# Fitting a helical minibinder to a Clostridium perfringens DUF2059 protein

Our target is a DUF2059 domain-containing protein from Clostridium perfringens, possibly just one domain of it: MRNLNFGDAFQLARVIKKLNLKDELKEIYSGVTEESNEQEIGMDLIYTIFDKATEKQAEQEIYKFLSRPFQIDSKEVENMDLLDVIESFSKLANIEGWKSFLKQVVKLK

We start from this 74-residue minibinder: SKMAKLLALAAILAIAIAPTAVLIIKEEEEEEEEEEEEEEEEEEALKLLKFALNGYDVIAEKLKKEEEEEEEEQ

Predicted complex (target, then binder):
């Protein structure tokens, strides 16, 4: 498992396009205020993506993208059980890795 | 529980999408005075990233507990 990089940002933009998430993301982002609750906004974002993922064949697009940071085949991502997914992410989920990705994304302007 | 796994995967995807969404939204705005706006974009993206991480923690803990309780009932 590895941190996201510059190439992953481009693939992520394609996922957003394929799932038709742009308008929903704009609505969530524009509704954020200084009084917003962090957990509520985070869950709103997650459930928005989840709803889109259960439509059509979007499920396979999620497996395909996550195979990149997980460094396994998308079929293997599909075969992971819930606890394996949570455990794998917790081992690599650190704020410094995500901050590095964020800085790369901001530079893409 | 396919749906629970899909929800966990969606939560992980949200963490990656959050900072990318700021970039996409800001590209529709004007390009003027970009130097200070880069710092603001970074701060806004970090804020959304923290939102997504907090949402993931809540969902992952809840799903993990539900999976463990189902195993104990058998």

The site is mostly helical and largely hydrophobic, with the target's Tyr29, Phe50, Phe89 and Trp98 among its aromatic landmarks. The binder meets it with two helices joined by a loop. Every structure and every change in binding here is computed by a model, not measured.

## 1. Leu6Lys, Glu34Gln and Glu41Gln

The binder's Leu6 rests against target Phe50 and Glu59, its Glu41 forms a salt bridge with target Lys109, and its Glu34 sits in the loop without a steady partner. With these replacements in place, the binder is predicted to bind worse.

Lys6 keeps Phe50 and pairs with Glu59, while Gln41 holds Lys109 by a hydrogen bond instead. The new salt bridge may not repay the loss of both leucine and the old charge pair.

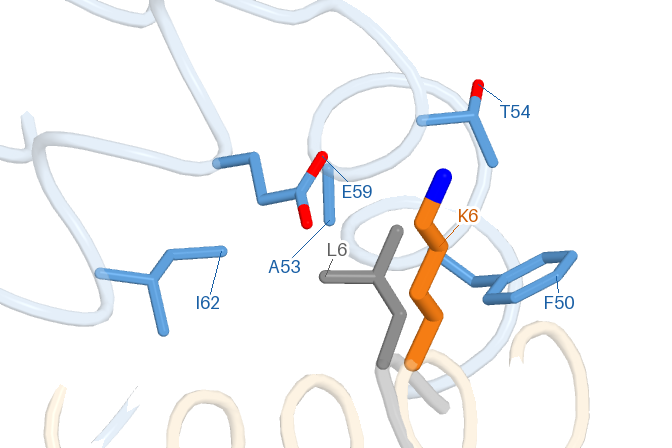
Leu6Lys near target Phe50 and Glu59, with the old side chain gray, the new one orange and target residues blue. In every panel, a dashed line is a polar contact in that particular model; only those that persist from model to model count as bonds in the text.

## 2. Leu49Phe and Phe51Ala

On the binder's second helix, Leu49 touches target Trp98, and Phe51 touches target Val32, Glu38 and Ile41. The predicted verdict is neutral, so the starting design remains the current lead.

Phe49 adds target Ile95, while Ala51 loses Val32. These effects might cancel, or both might be small.

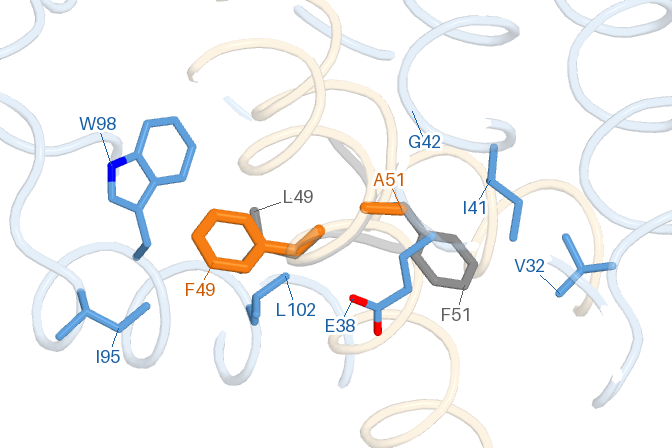
Phe51Ala and Leu49Phe, with target Val32, Glu38, Ile41, Ile95 and Trp98.

## 3. Ile15Tyr and Leu63Ile

The binder's Ile15 lies against target Phe89 and Trp98, and its Leu63 against target Leu82. By the model's reckoning, this variant is a far weaker binder than the current lead.

No reliable bound arrangement emerges, so we have no contacts to read. A bulky tyrosine may crowd the two aromatic rings, though Ile63 could also be responsible.

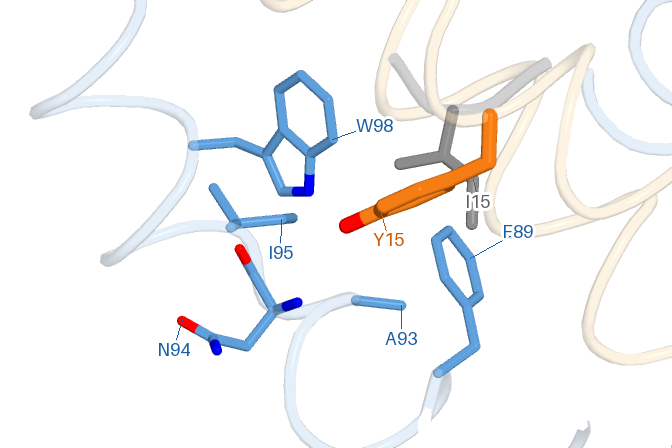
Ile15Tyr, with target Phe89, Ile95 and Trp98.

## 4. Leu63Met

Now we change only Leu63, the binder's contact with target Leu82. This variant is one to drop, with weaker predicted binding.

Methionine still reaches Leu82, so the contacts don't explain the loss. Perhaps its more flexible chain costs more to hold in place.

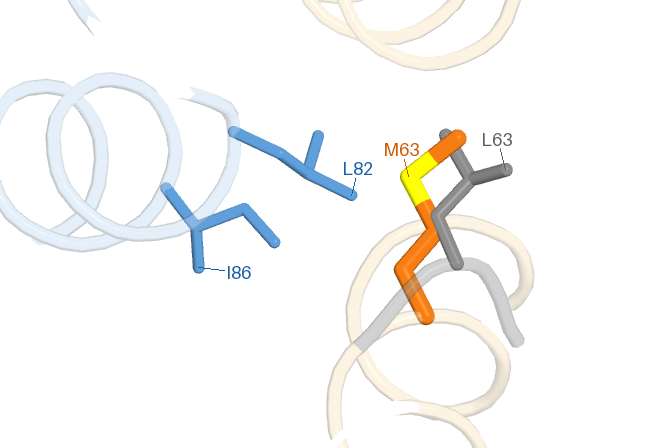
Leu63Met beside target Leu82 and Ile86.

## 5. Glu34Phe and Leu49Ile

The binder's Glu34 has no lasting target contact, and its Leu49 leans on target Trp98. With both replaced, the binder is expected to bind about as well, and the current lead stays.

Phe34 finds no partner either. Ile49 keeps Trp98 and adds target Leu102. Position 49 seems to accept several hydrophobic shapes.

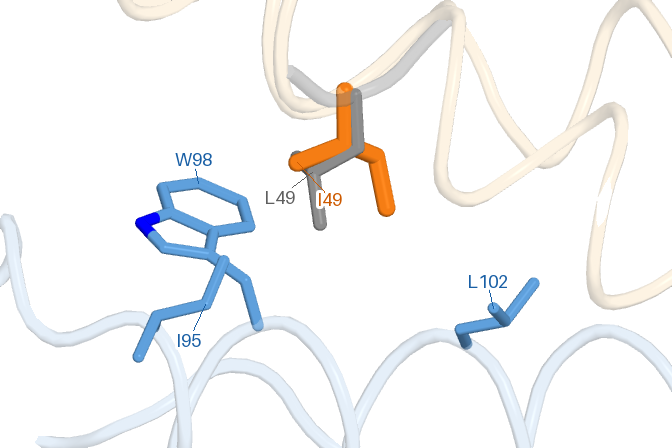
Leu49Ile, with target Ile95, Trp98 and Leu102.

## 6. Met3Ile and Leu13Pro

In the binder's first helix, Met3 touches target Phe50, and Leu13 touches target Ile62 and Phe65. The computed verdict is a loss.

Ile3 only grazes Phe50, while Pro13 keeps both neighbours. Proline cannot donate a backbone hydrogen bond, so helix strain is a plausible cause, alongside the looser contact at position 3.

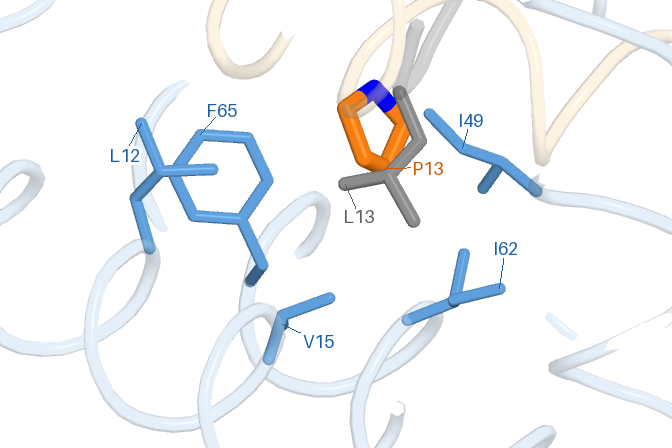
Leu13Pro, with target Ile49, Ile62 and Phe65.

## 7. Ala8Leu and Gly55Ala

The binder's Ala8 hardly reaches target Leu82 and Val85, and its Gly55 only skims target Gln39, Gly42, Met43 and Ile46. The model rates this variant a stronger binder, and it becomes the current lead.

Leu8 now nestles against target Leu82, Val85 and Ile86, and Ala55 against Gly42 and Met43. Both probably fill spare room, and alanine also favors a helix more than glycine does. We can't divide the credit.

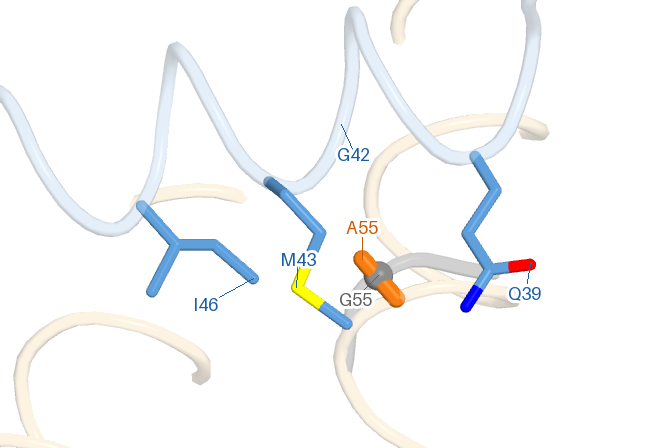
Gly55Ala, with target Gln39, Gly42, Met43 and Ile46.

## 8. Leu7Phe and Ile59Trp

The binder's Leu7 meets target Tyr47 and Phe50, and its Ile59 meets target Met43 and Ile46. We discard this variant, as it is predicted to bind far worse.

Phe7 gains Ile46 as Trp59 loses it, and the binder's Val58 slips off Met43. Two large rings on the same stretch of target helix may be more than fits.

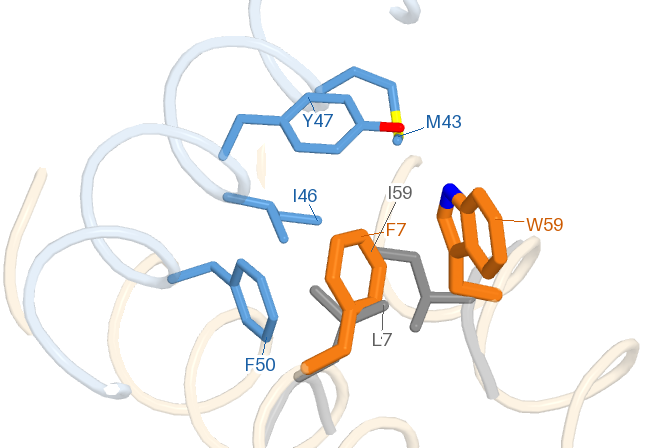
Leu7Phe and Ile59Trp, with target Met43, Ile46, Tyr47 and Phe50.

## 9. Leu48Tyr

In the current lead, the binder's Leu48 touches target Leu45. With tyrosine in place, the binder is predicted to bind better, and this variant takes over.

Tyr48 lies against target Tyr29 and Val32, and the binder's Ala18 gains a backbone hydrogen bond to Tyr29. The gain belongs to this one replacement, probably because its broad ring suits an aromatic, hydrophobic patch.

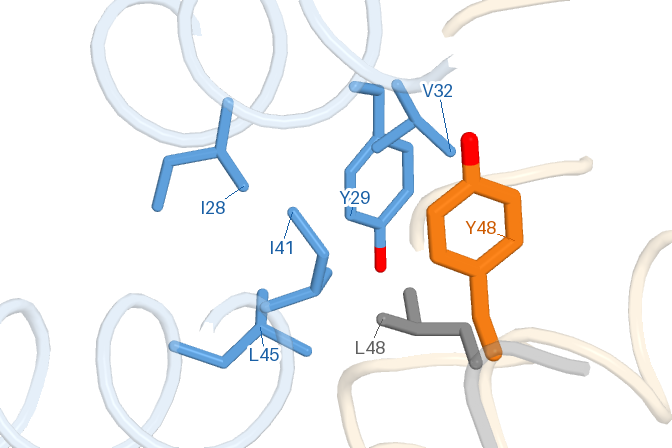
Leu48Tyr, with target Tyr29, Val32, Ile41 and Leu45.

## 10. Ala21Thr and Val22Tyr

The binder's Ala21 and Val22 both touch target Tyr29. The predicted verdict is a gain, and we carry both replacements forward.

Thr21 now contacts target Ile16, Lys22 and Leu25, while Tyr22 stays with Tyr29. Threonine may fill space that alanine leaves open, and tyrosine may offer Tyr29 more surface. Either could drive the gain.

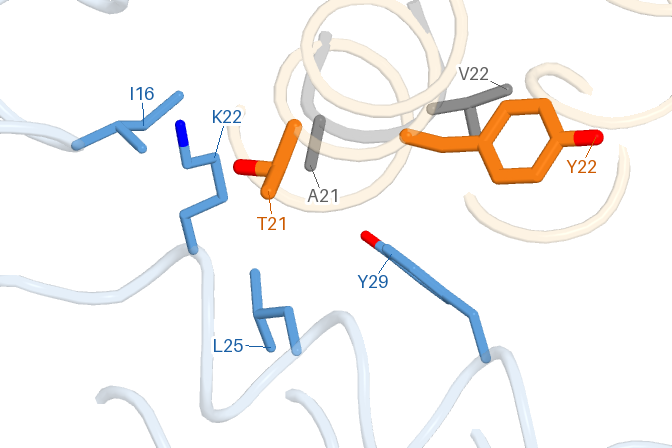
Ala21Thr and Val22Tyr, with target Ile16, Lys22, Leu25 and Tyr29.

## 11. Leu8Phe and Ala45Val

The binder's Leu8 sits on target Val85 and Ile86, and its Ala45 on target Leu102. By the model's estimate, this variant binds far more weakly than the current lead.

Phe8 reaches target Phe89, but the binder's Ile15 loses that same ring. Val45 keeps Leu102. Phenylalanine may be displacing a useful contact, and valine's branched side chain is less at home in a helix than alanine.

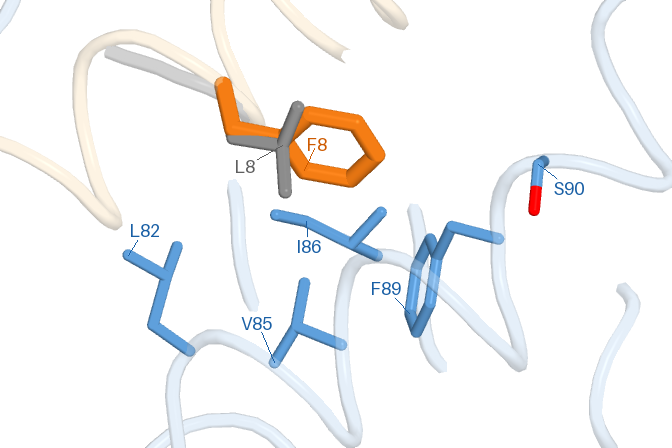
Leu8Phe, with target Val85, Ile86 and Phe89.

## 12. Ala52Ile and Ile59Leu

The binder's Ala52 just brushes target Gly42 and Ile46, while its Ile59 rests on target Met43 and Ile46. The prediction is no gain, no loss, so neither replacement is kept.

Ile52 settles against target Leu45 and Ile46, whereas Leu59 largely lets go of its partners. Packing seems to move around without improving overall.

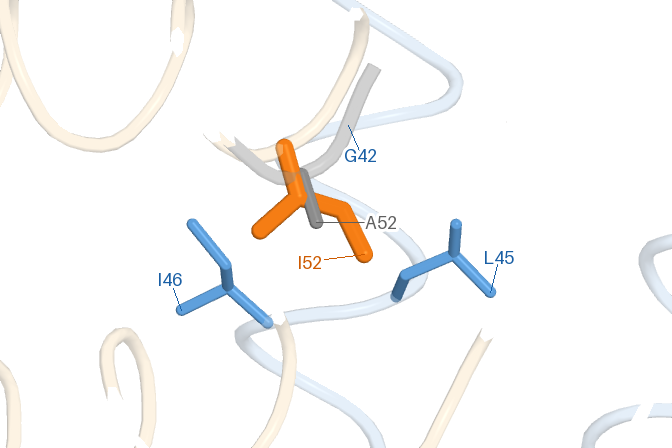
Ala52Ile, with target Gly42, Leu45 and Ile46.

## 13. Leu23Ile, Glu33Met and Leu53Met

The binder's Leu23 touches target Val105, its loop residue Glu33 has no steady partner, and its Leu53 scarcely reaches target Ile95. With all three replaced, the binder is expected to bind better, making this the current lead.

Ile23 spans target Val105 and Val106, Met53 reaches target Trp98, and Met33 makes no lasting contact. The added hydrophobic packing is the likeliest explanation, though no replacement is isolated.

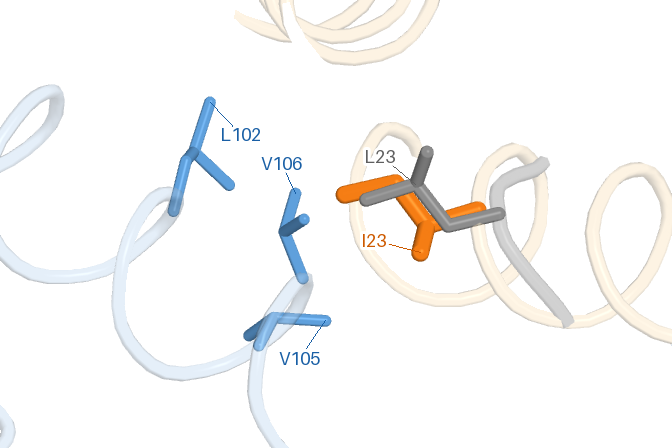
Leu23Ile, with target Leu102, Val105 and Val106.

## 14. Leu6Ile, Leu49Lys and Lys50Tyr

The binder's Leu6 now touches target Phe50, Ala53 and Thr54. Its Leu49 covers target Trp98 and Leu102, and its Lys50 touches target Ile95. The modelled verdict is a large loss.

The complex cannot be placed with confidence. Lys49 is a natural suspect, since it puts a charge where only hydrophobic residues have been tolerated, but the other replacements may contribute.

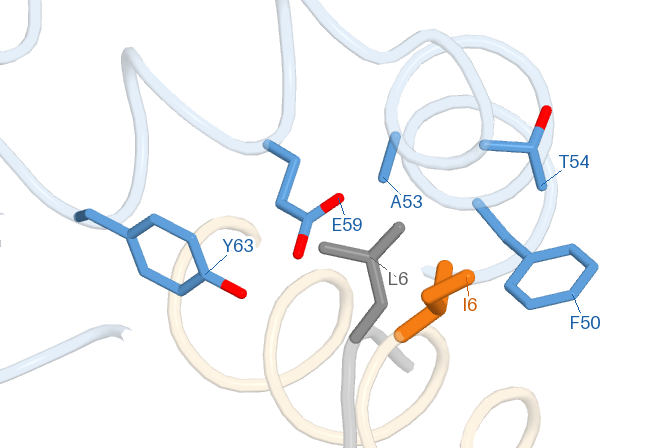
Leu6Ile, with target Phe50, Ala53 and Thr54.

## 15. Leu6Phe, Tyr22Asn and Glu67Asp

Again we replace the binder's Leu6, on target Phe50, Ala53 and Thr54. Its Tyr22 touches target Tyr29, and its Glu67 touches target Leu83. The model judges this variant a much weaker binder than the current lead.

Phe6 loses Ala53, and the binder's Lys2 loses a salt bridge to target Glu59. Asn22 and Asp67 keep their partners, but both are smaller and poorer helix formers. Fit and helix stability may both suffer.

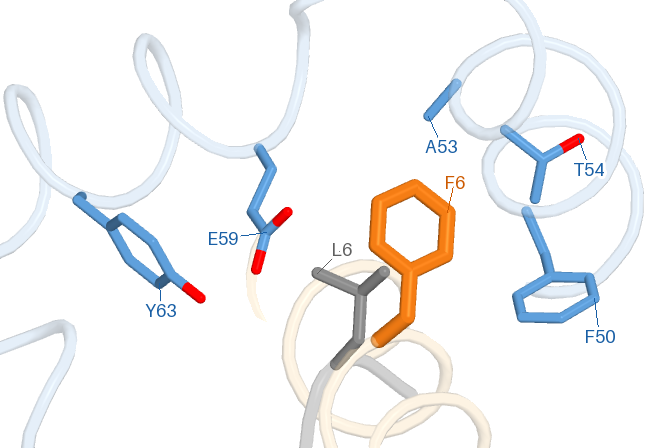
Leu6Phe, with target Phe50, Ala53, Thr54 and Glu59.

## 16. Ala52Ile

This replacement returns alone, where the binder's Ala52 lightly touches target Gly42, Leu45 and Ile46. We set the variant aside, because predicted binding is worse.

Ile52 again contacts Leu45 and Ile46, but the binder's Met53 leaves target Trp98, and its Glu42 loses a salt bridge to target Lys103. The bulk may nudge the helix out of position. The earlier neutral result had leucine at both 53 and 59, so the cost may depend on the neighbours.

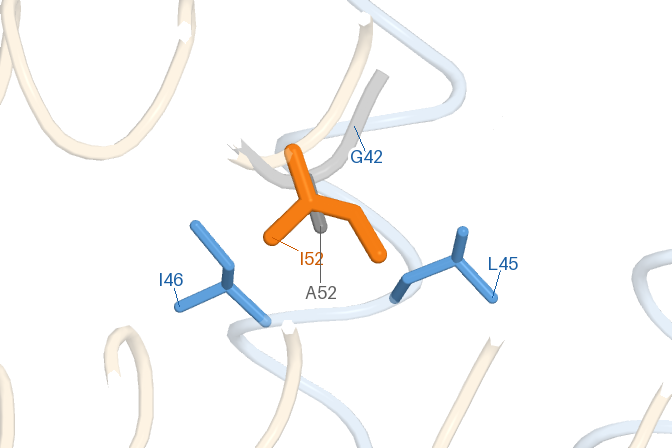
Ala52Ile beside target Gly42, Leu45 and Ile46.

## 17. Glu41Lys, Lys50Gln and Leu63Gln

The binder's Glu41 now only grazes target Val106, while its Lys50 touches target Ile95 and its Leu63 touches target Leu82. With these replacements, the binder is predicted to bind worse.

Lys41 has no stable partner, and both glutamines make only faint contact. Polar amides are probably poor substitutes against these hydrophobic side chains.

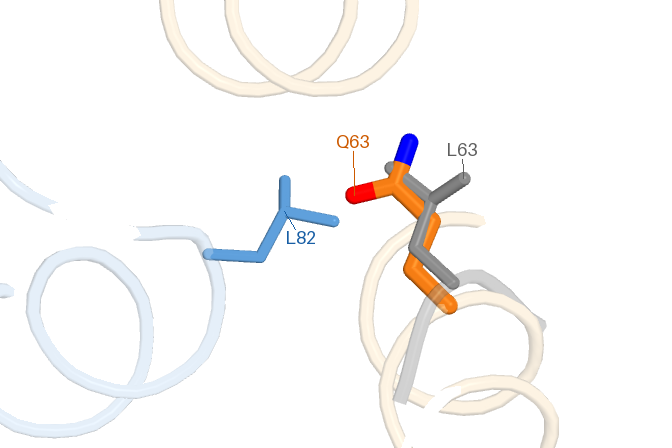
Leu63Gln beside target Leu82.

## 18. Ile17Ala and Phe51Asn

The binder's Ile17 sits among target Leu12, Ile16, Leu21 and Ile49, and its Phe51 lies on target Glu38 and Ile41. The computed verdict is a large loss.

Ala17 barely reaches target Leu12 and Leu25, and Asn51 keeps only Glu38. Because a variant with Ala51 held level, suspicion falls on the emptied pocket at 17, although asparagine may carry its own cost.

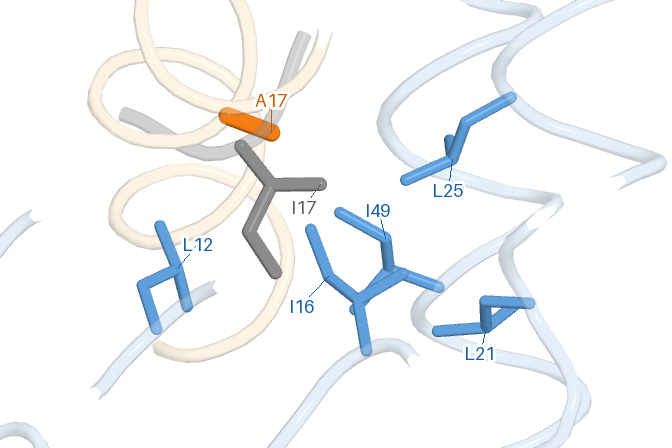
Ile17Ala, with target Leu12, Ile16, Leu21, Leu25 and Ile49.

## What this target wants

The best design overall is variant 13, which carries Ala8Leu, Ala21Thr, Val22Tyr, Leu23Ile, Glu33Met, Leu48Tyr, Leu53Met and Gly55Ala. It has a confidently modelled interface and is predicted to bind far better than the start.

Its sequence is: SKMAKLLLLAAILAIAIAPTTYIIIKEEEEEEMEEEEEEEEEEEALKYLKFAMNAYDVIAEKLKKEEEEEEEEQ

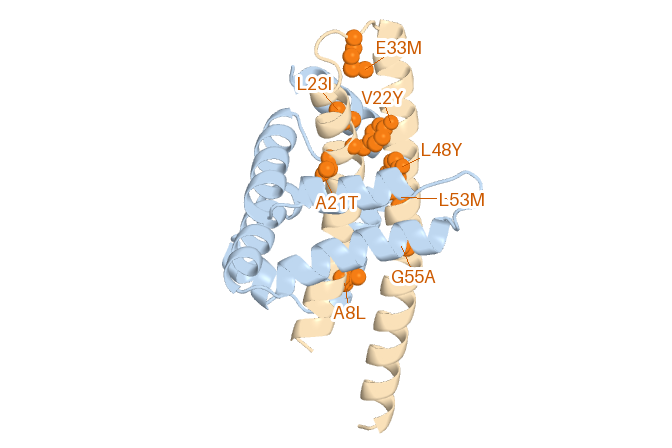
The whole final complex, with the target pale blue, the binder pale orange and side chains that differ from the start as orange spheres.

The predictions favor a long, closely fitted hydrophobic face. On the binder's first helix, that means medium aliphatic side chains: Leu6 and Leu7 at target Phe50, Leu8 at Val85 and Ile86, Leu13 at Ile62 and Phe65, Ile15 at Phe89 and Trp98, and Ile17 in the pocket around Ile16. Further along, the binder's Thr21 reaches target Leu25, and its Ile23 reaches Val105 and Val106.

Around target Tyr29, the predictions favor aromatic rings, with the clearest evidence for binder Tyr48 and shared evidence for Tyr22. The binder's second helix does best with hydrophobic residues at 49 and 53 facing target Trp98, small alanines at 52 and 55, Ile59 facing Met43, and Leu63 facing Leu82.

They argue against large rings at binder positions 6, 7, 8, 15 and 59, proline at 13, a shrunken side chain at 17, and charged or polar substitutes for the interface leucines. Most of those warnings come from combined replacements, so they remain inferences. Added bulk is favored only where it appears to fill room without dislodging a neighbour.